Scientist: The surface this nanobody covers is an acidic stretch of strand and loop, with a hydrophobic patch beside it, on a DUF2442 domain-containing protein from Gammaproteobacteria incertae sedis.

The target sequence is MKLQSFQNTGFRFSLLFADGKNIMTDLQPLIGAHISEEDLASVRIDPDWGCLEFRDGAVDIEPATLYRYAANHRANHYDSQAA

The starting nanobody is QVQLVESGGGSVQAGGSLRLSCAASGNTLSIYNMGWFRQAPGKEREGVAALRTESGRTYYADSVKGRFTVSLDNAKNTVYLQMNSLKPEDTALYYCAASENDGVFNYEDEDDWDYWGQGTQVTVSA

The two are predicted to dock like this:
Amino acid sequence: MKLQSFQNTGFRFSLLFADGKNIMTDLQPLIGAHISEEDLASVRIDPDWGCLEFRDGAVDIEPATLYRYAANHRANHYDSQAA
Amino acid sequence: QVQLVESGGGSVQAGGSLRLSCAASGNTLSIYNMGWFRQAPGKEREGVAALRTESGRTYYADSVKGRFTVSLDNAKNTVYLQMNSLKPEDTALYYCAASENDGVFNYEDEDDWDYWGQGTQVTVSA
């Protein structure tokens, strides 16, 4: 499932996928070991592949991996209370 | 568990072309990334080109964009590097690499790659 668009504040992302789903998630557990907060300034979607990429394409995430992660780690107003 | 065998290295004059091959054998169903590094004398090994085996997404170092093409033949478990418009600066030992990592991946970081070939020499004369 390709990524169509995103918005972010730090590691908190809103992700719109090609199936029309919009998923809010914290990406720090997924990418924080590879990506500093400064590196987030270069985050983009590769227009040919629909993948999320960083550092001018040197670091990326397969869209299917991102979709599975986001679907299992949804963030909303009440996520912290469910713990 | 995975062996990588490079071939196709050799000597050419500047402006020439070579095609490198890397055949993977063993437990290759777990390989999600394949690519090429190179090491020139007195320099550190550097990433050249790579691809994701499932999506086909490619990565190229800036120094080779437009001149080198990486491709994969899944039926043969073989990755290729087509090197065109070769320059003396491309002279190096070229290594094939593979990775089982299906998550976030840094194509330039040697530590993200699990398996390495022995290398094949490419020499480009002025």

Numbering runs sequentially along each chain, with no antibody scheme. How do they meet?

Colleague: Every structure and binding outcome here is computed, and none is measured. In the binder's CDR2, Arg52 pairs with target Asp60, and Arg57 with target Asp46, Glu53 and Asp60. In CDR3, Phe105 and Tyr107 make backbone hydrogen bonds to target Asp60 and Ala58, while Val104 nestles among target Leu30, Ile31, His34 and Ile61.

Scientist: What does mutating the binder with V104H/N106W do?

Colleague: Predicted affinity falls sharply. Val104 fills the hydrophobic patch and Asn106 rests on target Val59, but the variant cannot be placed reliably. A polar ring and a bulky indole may fit poorly there.

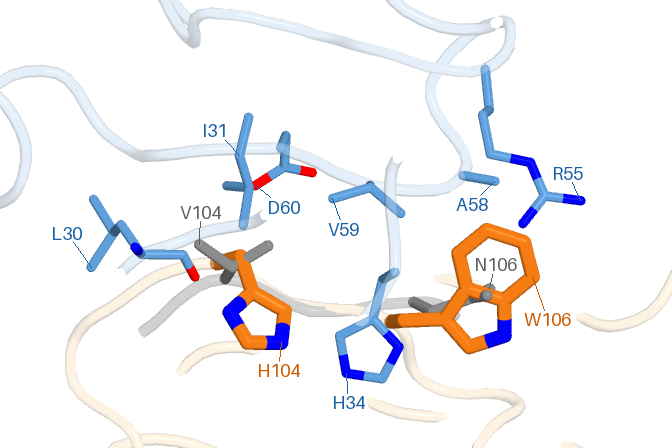
V104H/N106W near target Leu30, Ile31, His34 and Val59, with old side chains gray, new ones orange and target residues blue. Throughout, dashed lines are the polar contacts of just the one model drawn; the description keeps to bonds found in a majority of the models.

Scientist: And R57L/F105Y/Y107S?

Colleague: It ranks far lower, with no dependable pose. Leucine cannot form Arg57's salt bridges, and serine lacks the ring that Tyr107 lays over target Ala58 and Asp60. Either loss could matter.

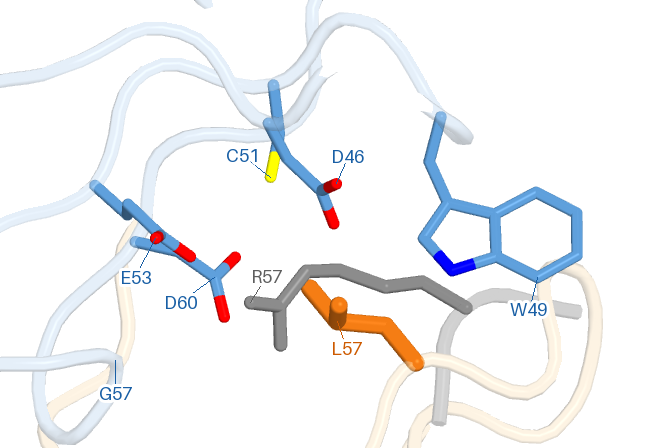
R57L beside target Asp46, Trp49, Glu53 and Asp60.

Scientist: How does S55R/F105L fare?

Colleague: Predicted affinity rises, making this the current lead. Binder position 55 trades a hydrogen bond to target Glu62 for contact with target Trp49, and Leu105 keeps the backbone bond to target Asp60. Binder Arg52 and Gly103 gain a salt bridge and a backbone bond, respectively, to target Glu62, and binder Glu108 pairs with the target's own Arg55. Neither mutation can claim the gain alone.

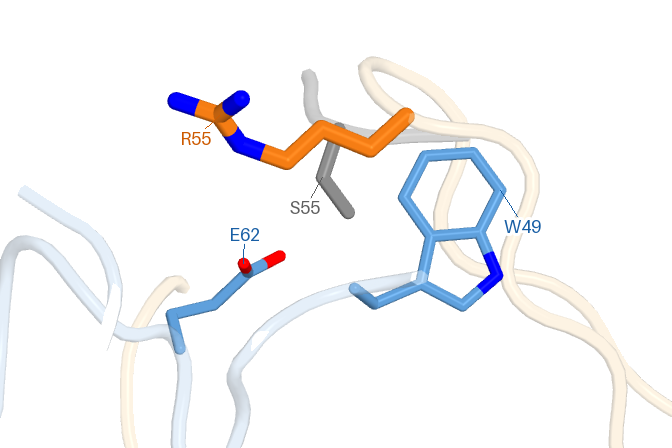
S55R with target Trp49 and Glu62.

Scientist: What about R57Y/V104A on that lead?

Colleague: It is expected to be a much weaker binder. Tyr57 touches target Asp46 and Trp49 and hydrogen-bonds to Glu53, but the salt bridges vanish. Ala104 reaches only target His34, leaving Leu30, Ile31 and Ile61. Both charge pairing and hydrophobic burial seem to suffer.

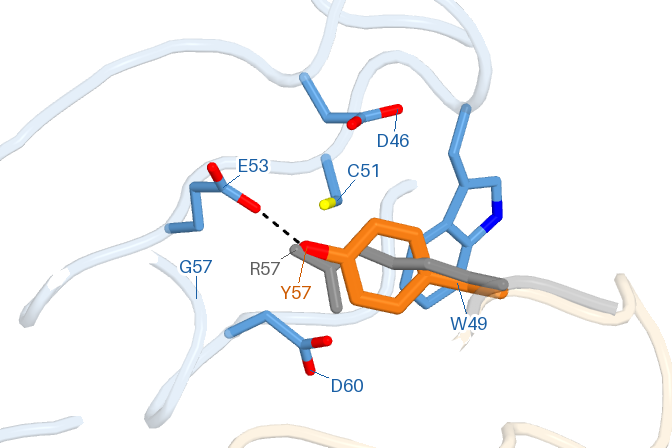
R57Y among target Asp46, Trp49, Glu53 and Asp60.

Scientist: The next step is R52L/Y59Q/N106Y.

Colleague: That is predicted to be severely damaging, and no trustworthy complex emerges. Leucine cannot replace Arg52's pairing with target Asp60 and Glu62, though the other mutations, at residues touching target Ala58 and Val59, may contribute.

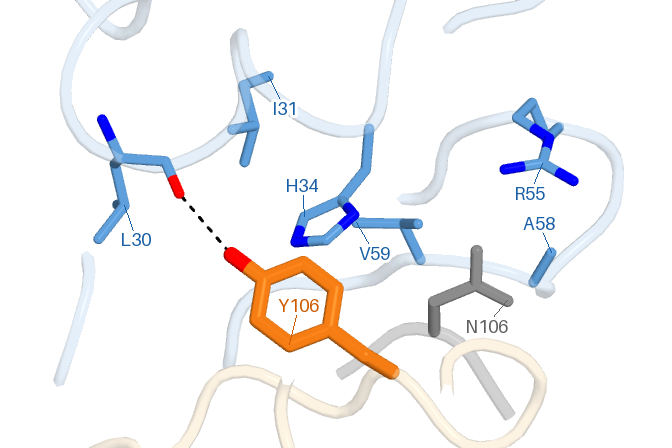
N106Y near target His34, Ala58 and Val59.

Scientist: Suppose two arginines become tyrosines, R52Y/R57Y?

Colleague: Predicted affinity decreases steeply. The pose is uncertain, but neutral rings cannot supply the positive charge that these arginines bring to the target's carboxylates.

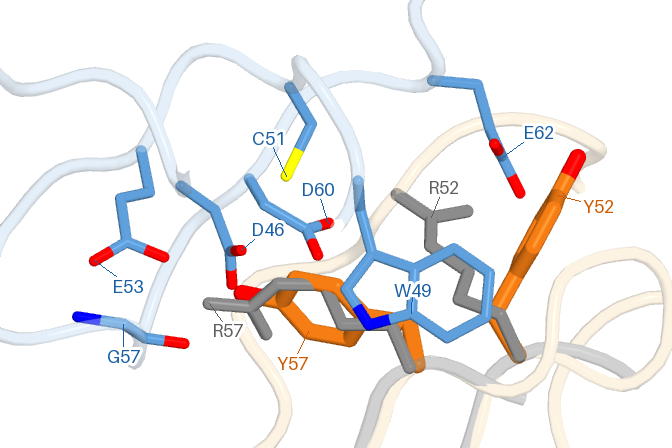
R52Y/R57Y laid onto the earlier design's pose, near target Asp46, Glu53, Asp60 and Glu62.

Scientist: And with a small residue at 52, R52S/R57Y?

Colleague: This also ranks far lower, again without a reliable pose. Since serine and tyrosine both fare badly, lost charge is a likelier explanation than bulk at 52.

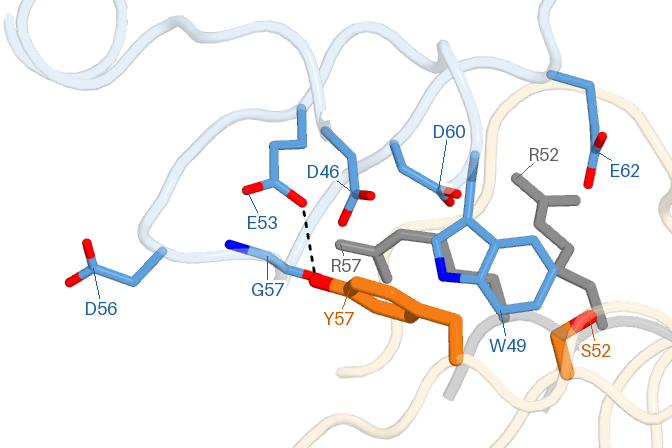
R52S/R57Y near target Asp46, Glu53, Asp60 and Glu62.

Scientist: What comes of R52N/D102G/G103D?

Colleague: Predicted affinity drops a long way. Asn52 only grazes target Glu62, and Gly102 loses the backbone bond to target Thr65. Asp103 bonds to that threonine instead, and binder Arg55 picks up target Asp60, but these apparently cannot compensate.

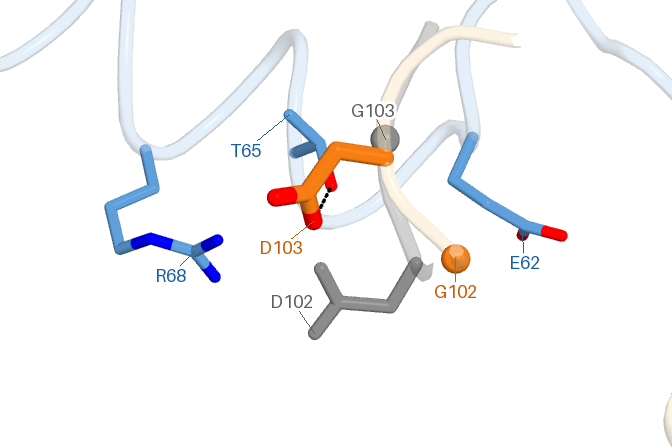
D102G/G103D with target Glu62, Thr65 and Arg68.

Scientist: How about G103Q/E108Y?

Colleague: A far weaker binder is expected, with no credible placement. Tyrosine cannot keep Glu108's salt bridge to target Arg55, and glutamine adds a side chain where Gly103's backbone meets target Glu62.

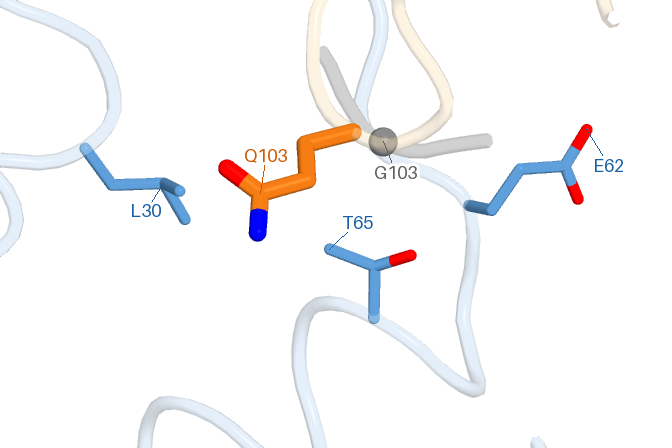
G103Q near target Leu30, Glu62 and Thr65.

Scientist: And Y59D/Y107G?

Colleague: The pair is predicted to be very damaging, and the binding mode is unresolved. Both tyrosines lie against target Ala58 in the lead. Removing them strips away contact surface, and Asp59 brings negative charge toward an acidic face.

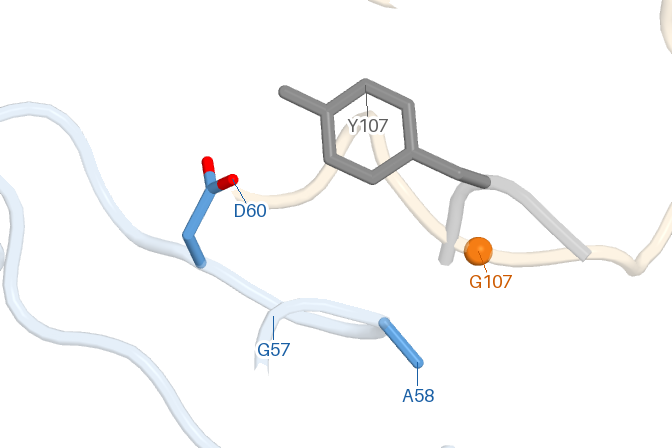
Y107G beside target Gly57, Ala58 and Asp60.

Scientist: Where does R55Y/G56P land?

Colleague: It ranks lower. Tyr55 still leans on target Trp49, while Pro56 loses glycine's faint touch there. Binder Arg52 shifts toward that tryptophan and gives up target Glu62, perhaps because proline reshapes the loop.

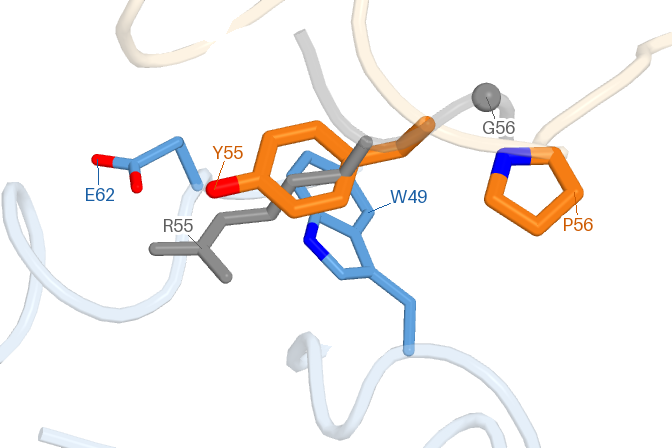
R55Y/G56P with target Trp49 and Glu62.

Scientist: What happens with D102R/G103W?

Colleague: Predicted affinity falls heavily. Arg102 loses the backbone bond to target Thr65. Trp103 touches that threonine and keeps its backbone bond to target Glu62, but binder Arg52 again abandons Glu62. The added bulk may disturb the fit.

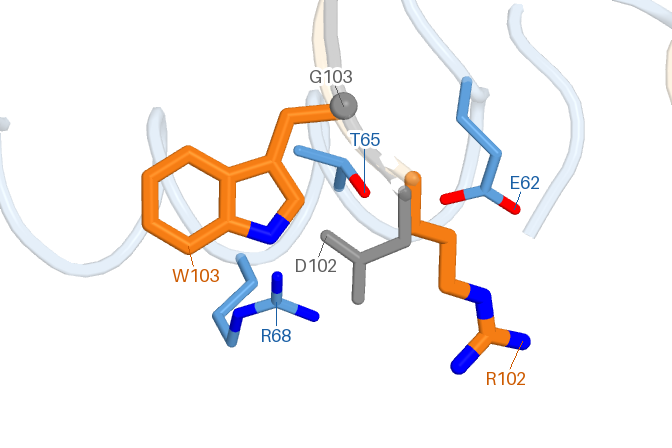
D102R/G103W near target Glu62, Thr65 and Arg68.

Scientist: Next comes E54R/D111G.

Colleague: Predicted affinity increases, and this becomes the current lead. Neither position contacts the target steadily, before or after, so contacts do not explain it. A more positive binder may simply suit this acidic surface.

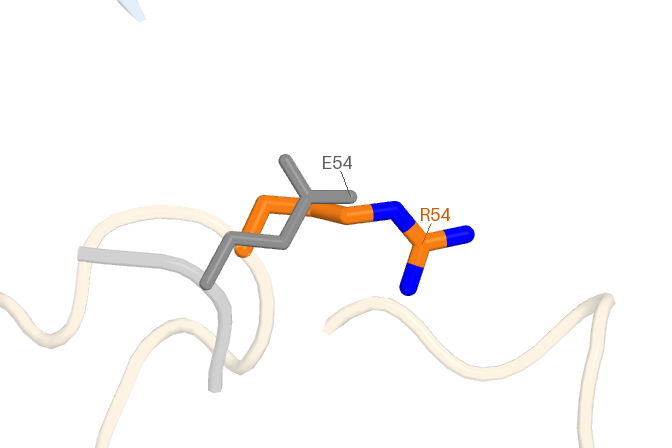
E54R, with no target residue close enough to draw.

Scientist: From there, R55S/N106S/Y107W?

Colleague: It is expected to be a weaker binder. Ser55 hydrogen-bonds to target Glu62, whereas the arginine in this lead sits near a like charge, target Lys2. Ser106 only brushes target Val59. Trp107 keeps target Ala58 but cedes Asp60 to binder Tyr59, and binder Glu108 loses its salt bridge. No single cause stands out.

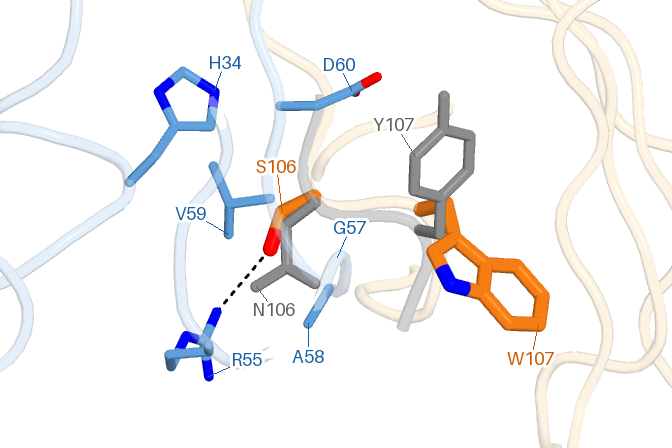
N106S/Y107W near target His34, Ala58, Val59 and Asp60.

Scientist: What of R52H/R55Y/N106M?

Colleague: It ranks much lower. Met106 spreads over target His34, Arg55, Ala58 and Val59, and Tyr55 meets target Glu62. However, His52 forms none of arginine's salt bridges, and binder Asp102 and Gly103 lose their backbone bonds. Extra packing seems a poor exchange for those.

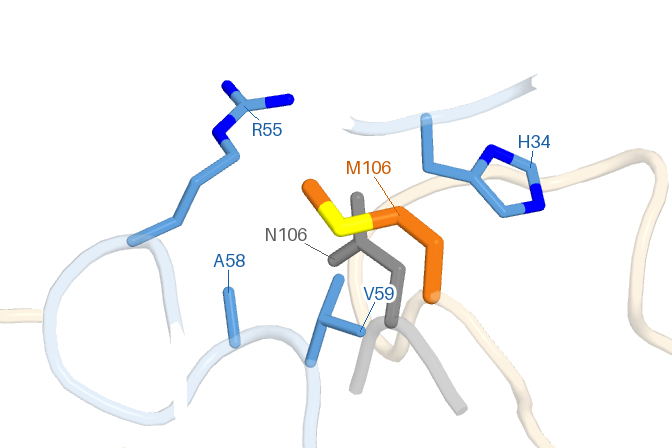
N106M with target His34, Arg55, Ala58 and Val59.

Scientist: And Y59L/G103N?

Colleague: Predicted affinity decreases greatly. Leu59 keeps target Gly57 but loses Ala58, and binder Tyr107 lets go of target Asp60. Asn103 retains its backbone bond and touches target Thr65, so the visible losses are around the strand, although either mutation could cause them.

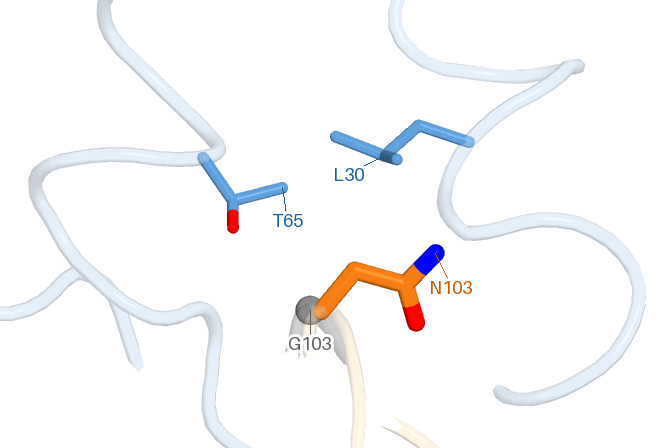
G103N near target Leu30 and Thr65.

Scientist: How does R52Y/D102N compare?

Colleague: It is predicted to be highly damaging. Asn102 preserves the backbone bond to target Thr65, while Tyr52 merely rests against target Glu62, without arginine's salt bridges or its bond to the target Asp60 backbone. That points toward position 52, without isolating it.

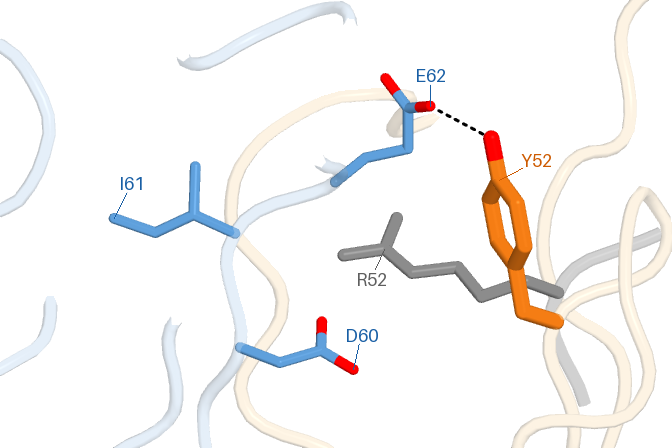
R52Y beside target Asp60, Ile61 and Glu62.

Scientist: What about N106S/Y107W/D112V?

Colleague: This step is predicted to be advantageous and gives a new current lead. Ser106 moves from target Val59 to His34, which Val112 scarcely reaches, though Asp112 hydrogen-bonds to it. Trp107 holds target Ala58 while binder Tyr59 takes over bonding to target Asp60. The same mutations at 106 and 107 rank lower alongside R55S, so keeping binder Arg55, removing Asp112, or both probably make the difference.

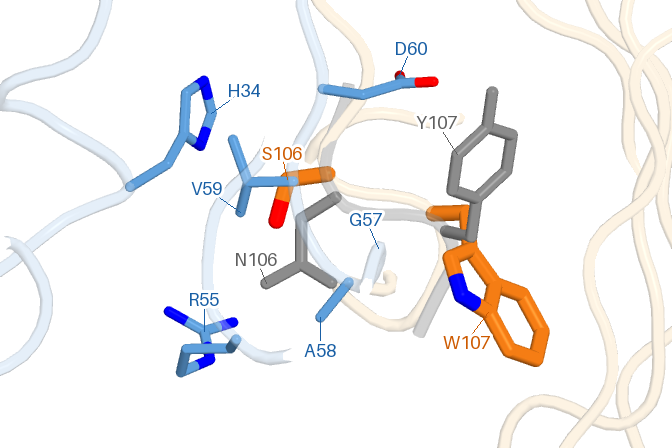
N106S/Y107W with target His34, Ala58, Val59 and Asp60.

Scientist: And restoring two original residues, L105F/V112D?

Colleague: Predicted affinity falls markedly. Phe105 keeps the backbone bond to target Asp60, and Asp112 hardly touches target His34. Despite some new hydrogen bonds, binder Asp102 loses a salt bridge to target Arg68, and Gly103 its backbone bond to target Glu62. That bond first appears with S55R/F105L, hinting that leucine helps seat the loop.

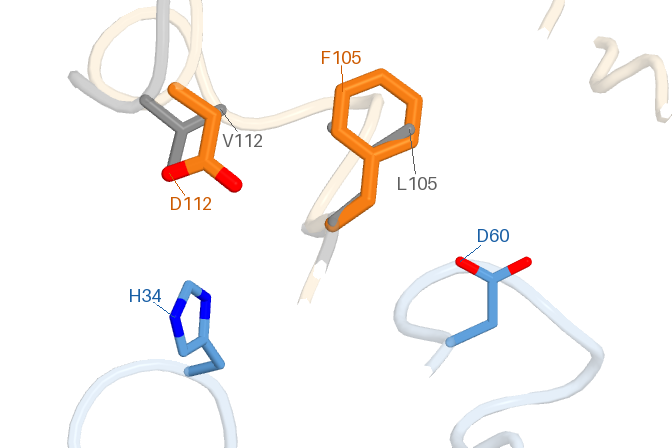
L105F/V112D near target His34 and Asp60.

Scientist: Which design comes out best overall?

Colleague: The one carrying E54R/S55R/F105L/N106S/Y107W/D111G/D112V. It ranks far higher than the start, with a confidently predicted interface, where binder Arg55 now meets target Trp49 and Pro63 and pairs with Glu62.

Its sequence is QVQLVESGGGSVQAGGSLRLSCAASGNTLSIYNMGWFRQAPGKEREGVAALRTRRGRTYYADSVKGRFTVSLDNAKNTVYLQMNSLKPEDTALYYCAASENDGVLSWEDEGVWDYWGQGTQVTVSA

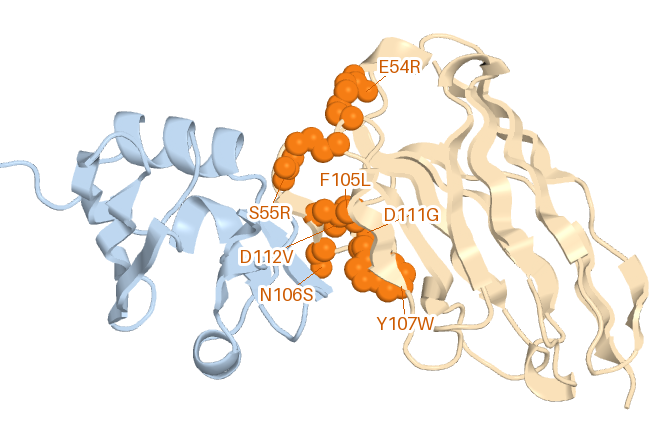
The whole final complex, target pale blue and binder pale orange, with side chains that differ from the start as orange spheres.

Scientist: So what does this target want from a binder?

Colleague: The predictions favor arginines at binder positions 52, 55 and 57, facing target Asp46, Glu53, Asp60 and Glu62 and flanking Trp49. They favor a CDR3 whose backbone pairs with target Glu62, Asp60 and Ala58 through Gly103, Leu105 and an aromatic residue at 107. Binder Val104 supplies hydrophobic contact with target Leu30 and Ile61, Tyr59 bonds to target Asp60, and Asp102 pairs with target Arg68.

Because mutations come in groups, individual preferences remain inferences. Still, the predictions favor shedding acidic residues at binder positions 54, 111 and 112, and they argue against neutral replacements at 52 or 57, a side chain at 103, large residues at 106, and losing the rings at 59 and 107.